The target was phosphoheptose isomerase from Gemmatimonadota.

Target sequence: MEALETHARWVSETLVSGGRLFFCGNGGSAADAQHLAAEYVVRFERNRRGLSAMALTTDAAVLTAVGNDFGYEQIFARQIEALSSKGDLLILLSTSGLSPNLVAAAQQARTLHVRTIALLGRGGGILRDEVDLPIVVPTDSIARAQEVHLLIGHAVCDLVDTALGEA

Starting nanobody (VHH) sequence: EVQLLESGGGEVQPGGSLRLSCAASGFTIRKYIMHWYRQAPGKQREWVSTIFVAGWTSYASSVKGRFTISRDNAKNTLYLQMSSLRAEDTAVYYCAKARGGYRLDDGALYWGQGTLVTVKP

Predicted structure:
């Protein structure tokens, strides 16, 4: 799949240039965001140095304070504003492609020259047109979309490990 | 011991072409990410291009479409084909190997001695 290779290439470019990967999503996709970030930080299948990644779904103080003070739609965008730098990469996971907090995060990333990739379901929703690389899993099933999103995420991990070469 | 030996530099007119070579020893280039950097007089060393182990290539915006990085694994040699050269491409060009395979920053790289490219005004 050409889009899968492009996803892996952008991750590799980001990491080599010293950039950071950010992952975000809601509900089960928030757990998937944490899962995938861990595959880079810790290791995937071979031992190698930790790679710079984080999920935006884990800091309850940040999430509750942003939600309370600025609105739930800002919970990821605020973190991109505070933590990202030009050349970083944001990966969004959304089975609907419609979540306002993900749309806001994608828009914030664009203003900061952070490239965006979205793993999507259904027809891709609004996010399909808001991100630099949409990858749409064409299913109405939330569970099947999330299963395929993790399958894609792990395939990308394999390709990135290959691309970065010997430790 | 890791060694990187650049060659192929010289003087060229604007619009001209040059091919730089980097002979590597002490490691197998196929297994590592390889880079080209350059340093113009009075400027900081800047990244030019990268070739990943998978064969993907990446370029600085200032050279994209004009320069091509490649490698010959049998000869353990990295190349930079430069075309449509401009005065601002004048610099010493360095080939670099990432220490541990990952980063572009100077503290994590092995460097060659460089080869001078001069594009006449």
């Amino acid at each position: 799949m050409e889009a899968l290779e492009t996803h892996a290439r952008w991750v590799s470019e980001t990491l080599v240039s010293g950039g950071r990967l950010f992952f975000c999503g809601n509900g089960g996709s928030a757990a998937d965001a944490q899962h995938l970030a861990a595959e880079y930080v810790v290791r995937f299948e071979r031992n190698r140095r930790g790679l710079s990644a984080m999920a935006l779904t884990t800091d309850a103080a940040v999430l509750t304070a942003v939600g309370n003070d600025f609105g739930y739609e800002q919970i990821f965008a605020r973190q991109i504003e505070a933590l990202s730098s030009k050349g970083d990469l944001l990966i969004l996971l959304s089975t609907s492609g419609l979540s306002p907090n993900l749309v806001a995060a994608a828009q914030q990333a664009r203003t900061l020259h952070v490239r965006t990739i979205a793993l999507l379901g259904r027809g891709g929703g609004i996010l399909r047109d808001e991100v630099d690389l949409p990858i749409v899993v064409p299913t109405d099933s939330i569970a099947r979309a999330q299963e395929v999103h993790l399958l894609i995420g792990h395939a990308v991990c394999d390709l990135v490990d290959t691309a970065l070469g010997e430790a | 011991e890791v060694q990187l030996l650049e060659s192929g530099g010289g003087e060229v007119q604007p619009g001209g072409s040059l091919r730089l070579s980097c002979a590597a020893s002490g490691f197998t280039i196929r297994k590592y990410i390889m880079h080209w950097y350059r340093q113009a007089p009075g400027k900081q060393r800047e990244w030019v291009s990268t070739i990943f182990v998978a064969g993907w290539t990446s370029y600085a915006s200032s050279v994209k479409g004009r320069f091509t990085i490649s490698r010959d694994n049998a000869k353990n040699t990295l190349y930079l084909q430069m075309s449509s050269l401009r005065a601002e491409d004048t610099a010493v060009y360095y080939c670099a190997k990432a220490r541990g395979g990952y980063r572009l920053d100077d503290g994590a790289l092995y460097w060659g001695q460089g080869t001078l490219v001069t594009v006449k005004p």

All structures and binding effects described here were predicted by computation, and none was measured.

The first candidate, Y102F (numbered sequentially along the chain), greatly reduced predicted binding relative to the starting design, which remained the baseline. Tyr102, in the binder's CDR3, had rested against target loop residues Arg49 and Leu51 and helix residue Leu164. With phenylalanine there, the nanobody could not be placed reliably on the target. The replacement removed only the ring hydroxyl, suggesting that this polar group mattered, although no hydrogen bond was identified to explain the loss.

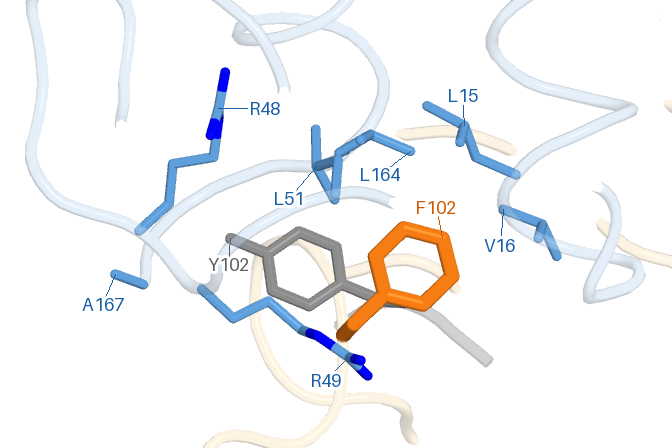
Y102F is shown with the old side chain in gray, the new one in orange and target residues, including Arg49, Leu51 and Leu164, in blue. Only one of the repeated predictions is pictured each time, with dashes for its possible hydrogen bonds; some don't hold up in repeat predictions, and the text doesn't count them.

F52I+G100T also sharply reduced predicted binding. In the baseline, Phe52 of CDR2 lay across target helix residues Ser12, Glu13, Val16 and Ala163, while Gly100 of CDR3 only grazed target Ala167. The candidate had no dependable bound arrangement. Isoleucine may have covered this surface less well than a flat ring, or threonine may have restricted the CDR3 backbone, but the two effects could not be separated.

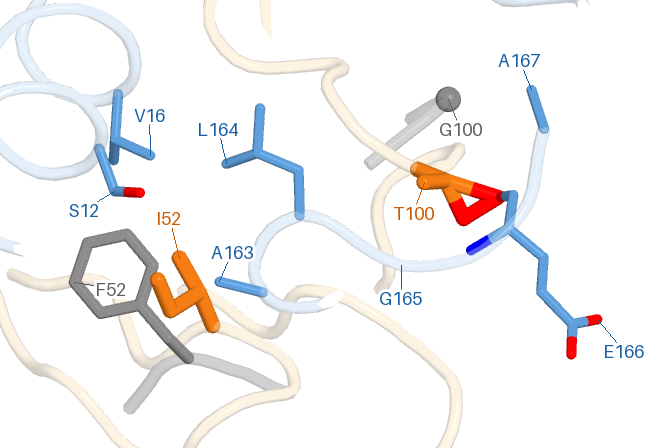
F52I+G100T is shown with target residues including Ser12, Val16, Ala163 and Ala167.

With V53G+Y102N, predicted binding was greatly reduced. Val53 of CDR2 had formed a backbone hydrogen bond with target Ala163 and packed against Ala163 and Gly165. Glycine could in principle keep that bond, but it may have loosened the loop, while asparagine at binder position 102 offered polarity without an aromatic ring. The modelled complex was too uncertain to show which change mattered more.

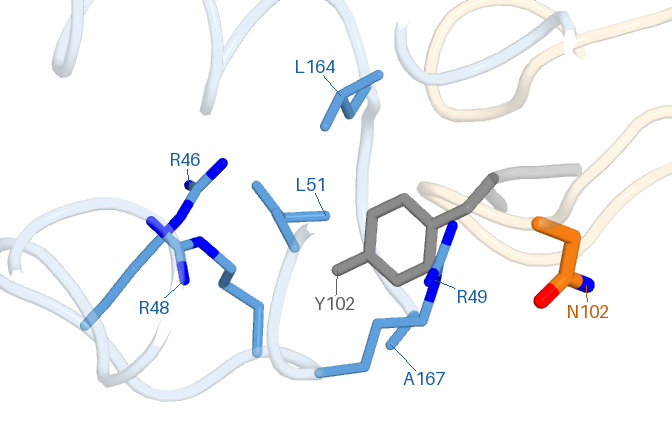
The Y102N replacement is shown with target residues including Arg49, Leu51 and Leu164.

The I33Y+Y102Q candidate showed a large reduction in predicted binding. Ile33 of CDR1 and Tyr102 of CDR3 had both touched target Leu164, and no credible binding orientation emerged once they were replaced. Tyrosine may have crowded that leucine, and the flexible, polar glutamine may have been a poor substitute for a ring.

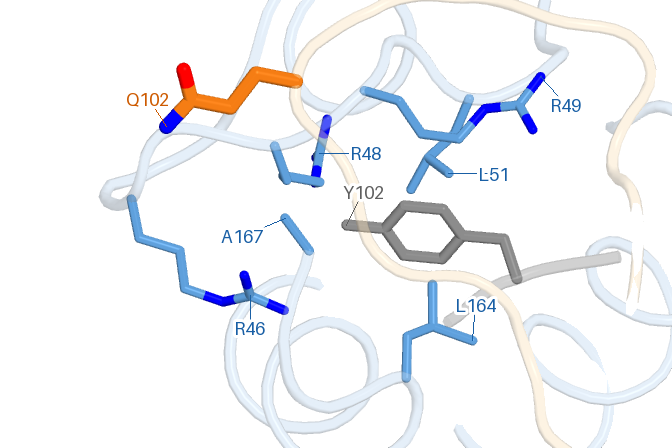
Y102Q is shown with the candidate laid onto the baseline's pose, near target Arg49, Leu51 and Leu164.

I33V improved predicted binding and became the new baseline. Valine, one methylene group smaller than isoleucine, kept the hydrophobic contact with target Leu164. Elsewhere, binder Ser58 lost its hydrogen bond to target Glu13, and binder Arg103 lost contact with target Gly18. The smaller side chain may have fitted more comfortably, but the contacts themselves did not explain the gain.

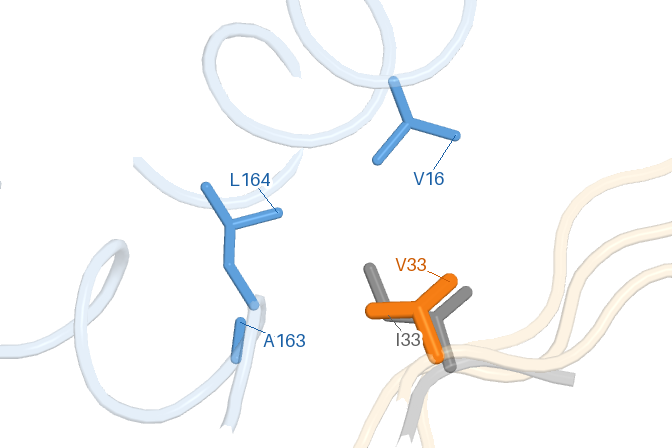
I33V is shown with target Val16, Ala163 and Leu164.

Against this baseline, S58Y greatly reduced predicted binding. Ser58 of CDR2 had still rested against target Glu13, whereas the tyrosine candidate had no well-defined position on the target. A much larger side chain at this helix surface may have been hard to accommodate with the rest of the binder as it then stood.

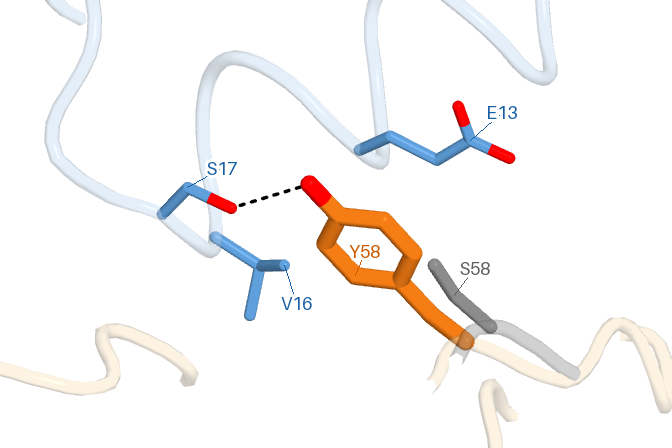
S58Y is shown with target Glu13, Val16 and Ser17.

For G101S+Y102L, predicted binding was again strongly reduced. In CDR3, Gly101 had made only marginal contact with target Ala167, while Tyr102 had bridged target Arg49, Leu51 and Leu164. No new contacts could be assigned with confidence. Leucine offered hydrophobic surface but neither ring nor hydroxyl, so the result was consistent with a preference for tyrosine, though the serine could also have altered the loop.

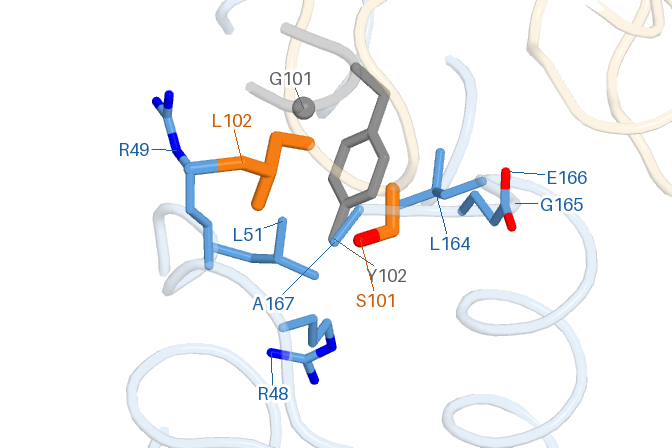
G101S+Y102L is shown with target residues including Arg49, Leu51, Leu164 and Ala167.

V33H+T50V reduced predicted binding by a wide margin. Binder Val33 had packed against target Leu164, and Thr50 of CDR2 had made no consistent contact with the target. The candidate yielded no trustworthy complex. A larger, polar histidine may have suited the leucine poorly, although an indirect effect of removing the threonine hydroxyl could not be excluded.

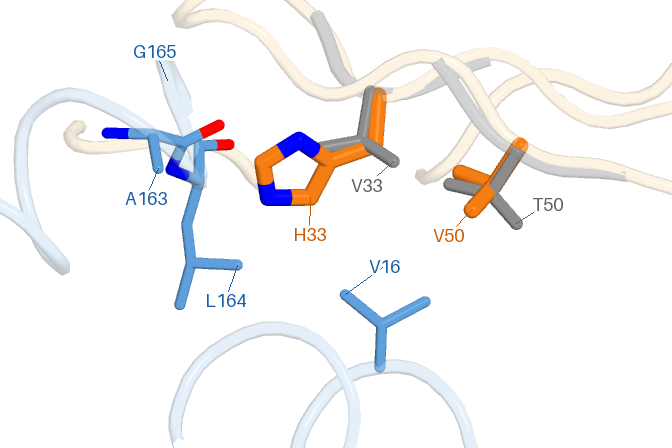
V33H+T50V is shown with the candidate laid onto the baseline's pose, near target Val16, Ala163 and Leu164.

F52W+Y102F reduced predicted binding. Binder Phe52 had spanned target Ser12, Glu13 and Val16 on one helix and Ala163 and Leu164 on another, sharing Leu164 with binder Tyr102. Both positions stayed aromatic, yet the binding mode became uncertain. The reduction was smaller than for Y102F alone, but the baseline had since changed, so this did not establish that tryptophan compensated.

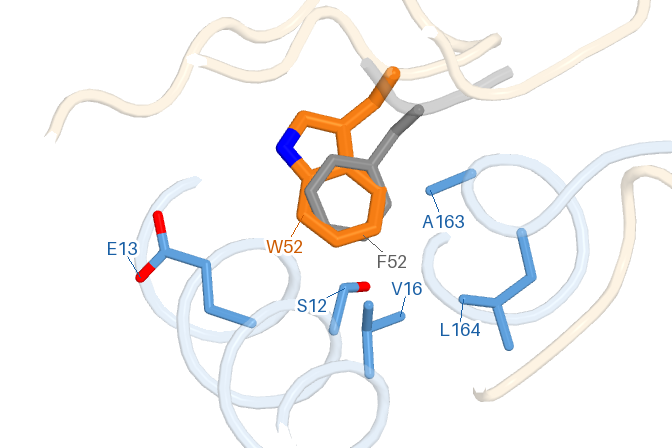
The F52W replacement is shown with target Ser12, Glu13, Val16, Ala163 and Leu164.

When F52L+W56Y was introduced, predicted binding was severely reduced. Near Phe52 in CDR2, Trp56 had lain along target helix residues Glu5, Ala8, Arg9 and Ser12 and had also reached Ala163. The candidate could not be positioned with confidence. Both replacements made the side chain smaller, so reduced coverage of the helices was a plausible cause, though neither was tested alone.

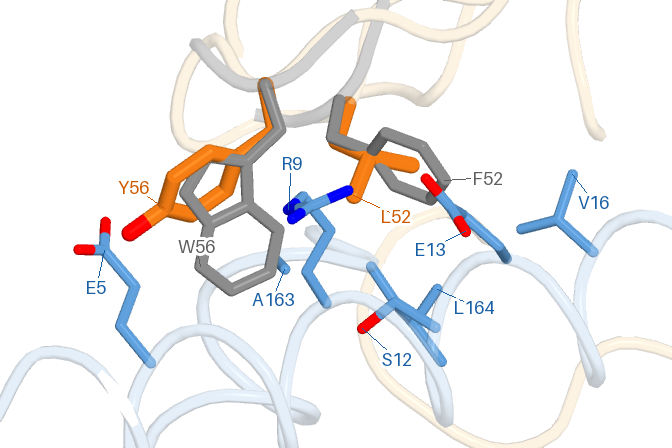
F52L+W56Y is shown with the candidate laid onto the baseline's pose, near target residues including Glu5, Arg9, Ser12, Val16 and Ala163.

K31L reduced predicted binding, leaving the I33V design as the baseline. Lys31 of CDR1 had packed against target Glu166, and their backbones had shared a hydrogen bond. With leucine, the placement of the binder was unreliable. Because a backbone bond does not require lysine, the reduction may instead have reflected the loss of a positive charge near the glutamate.

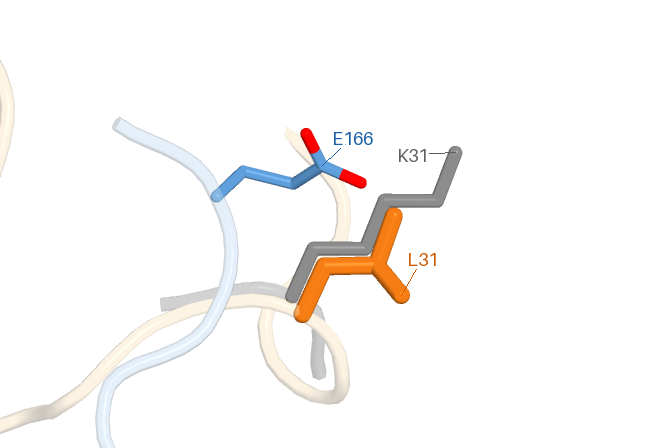
K31L is shown with target Glu166.

With Y32V+L104R, predicted binding improved, and both replacements were carried forward. Tyr32 of CDR1 had packed against target Glu166, whereas valine only brushed Glu166 and Ala167. In CDR3, Leu104 had engaged target Val16 through packing and a backbone hydrogen bond, while arginine lay against Ser17 instead. Binder Tyr102 also gained contacts with target Leu15 and Val16, and binder Asp106 formed a salt bridge with target Arg49. The long, polar arginine may have suited Ser17 and let CDR3 settle more favorably, but the gain could not be assigned to either replacement alone.

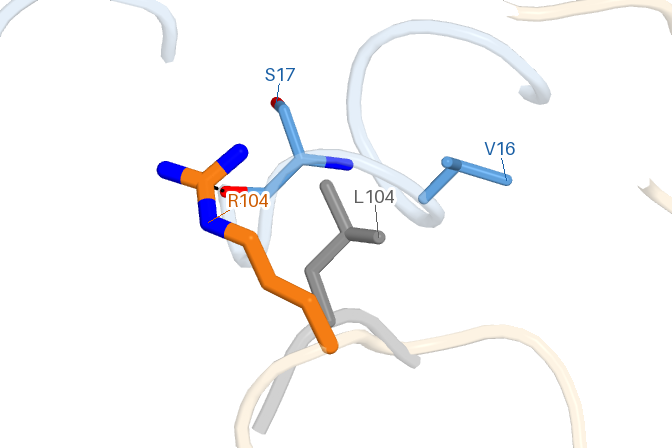
The L104R replacement is shown with target Val16 and Ser17.

Relative to the updated baseline, V53Y reduced predicted binding. The new CDR2 tyrosine preserved the backbone hydrogen bond with target Ala163 and the contact with Gly165, but packed against Thr162 in place of Ala163. Keeping the hydrogen bond was therefore not enough, and the compact valine probably fitted the end of this target helix better than a bulky ring.

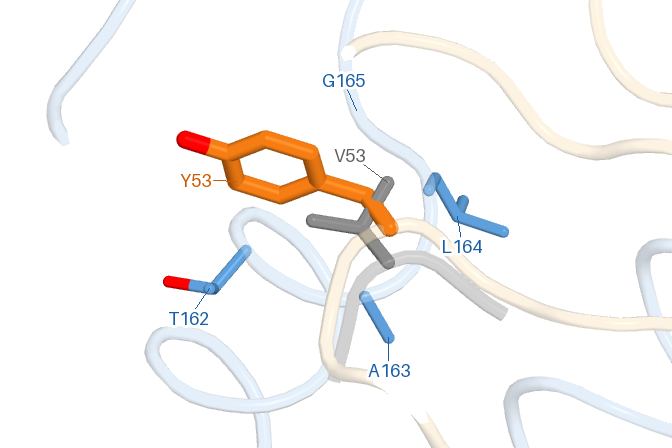
V53Y is shown with target Thr162, Ala163, Leu164 and Gly165.

The CDR2 pair A54N+S58Y improved predicted binding and entered the baseline. Binder Asn54 kept alanine's contact with target Ala163 and extended to Thr162, while Tyr58 kept serine's contact with target Glu13 and extended to Val16. In CDR3, Arg103 regained contact with target Gly18, and Arg104 gained a hydrogen bond to target Ser17. Meanwhile, binder Lys31 lost its packing and backbone bond with target Glu166, and binder Phe52 lost contact with target Glu13.

Broader coverage of the two helices may have outweighed those losses. S58Y alone had greatly reduced predicted binding on an earlier baseline, so its effect appeared to depend on context. Asn54, the intervening Y32V+L104R pair, or both could have made the tyrosine acceptable.

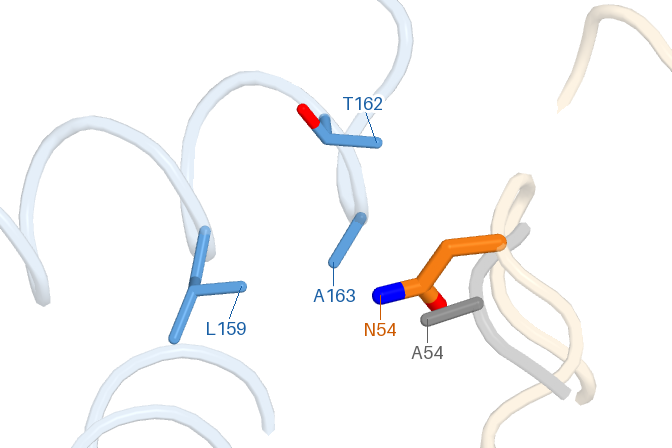
The A54N replacement is shown with target Leu159, Thr162 and Ala163.

V32H left predicted binding essentially unchanged and was not retained. Neither valine nor histidine at this CDR1 position made a persistent contact with the target, which probably explained why a change in both size and polarity had so little effect.

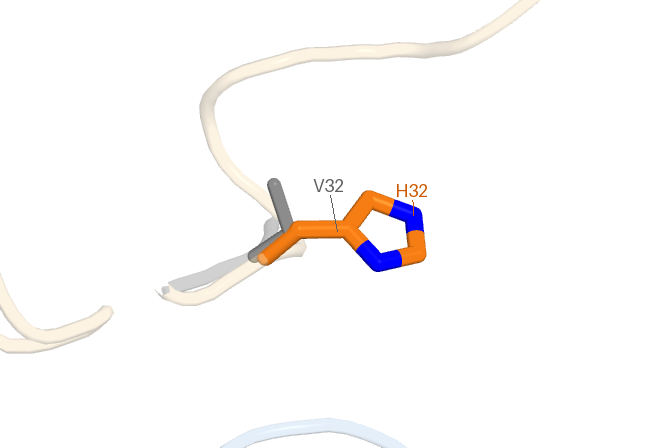
V32H is shown with no target residue close enough to be drawn.

The best design overall carried Y32V+I33V+A54N+S58Y+L104R. Its predicted binding was greatly improved over the starting design, and its interface was modelled with confidence.

Final sequence: EVQLLESGGGEVQPGGSLRLSCAASGFTIRKVVMHWYRQAPGKQREWVSTIFVNGWTYYASSVKGRFTISRDNAKNTLYLQMSSLRAEDTAVYYCAKARGGYRRDDGALYWGQGTLVTVKP

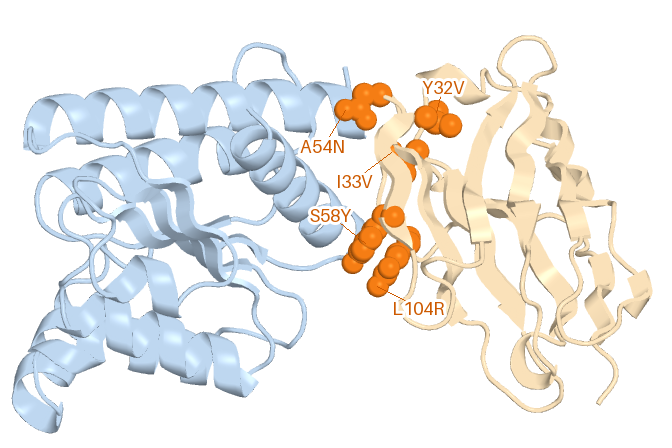
The whole final complex is shown with the target in pale blue, the binder in pale orange and the side chains that differ from the start as orange spheres.

Taken together, the predictions favored a binder that covered the target's helical surface around Val16, Ala163 and Leu164 with aromatic and compact hydrophobic side chains. In CDR2, Phe52 and Trp56 each spanned the two helices, while Val53 held a backbone hydrogen bond to target Ala163. A small aliphatic residue was favored at binder position 33, where valine outperformed isoleucine against target Leu164. The polar Asn54 and aromatic Tyr58, favored as a pair, together covered target Thr162, Ala163, Glu13 and Val16.

In CDR3, the predictions favored tyrosine at position 102, lying against target Leu15, Val16, Arg49, Leu51 and Leu164, with charged residues nearby. Binder Arg103 touched target Val16 and Gly18, and Asp106 paired with target Arg49. In the final model, binder Arg104 hydrogen-bonded to target Ser17 and also made the backbone bond to Val16 seen earlier with leucine. Binder positions 31 and 32 no longer made steady contacts.

The clearest change to avoid was replacing binder Tyr102, even with phenylalanine. The predictions also disfavored a bulky ring at position 53 and, on the I33V baseline, leucine at position 31 or tyrosine introduced alone at position 58. Replacing Phe52 or Trp56, or placing a ring at position 33, accompanied reduced predicted binding as well, although that evidence came only from paired replacements.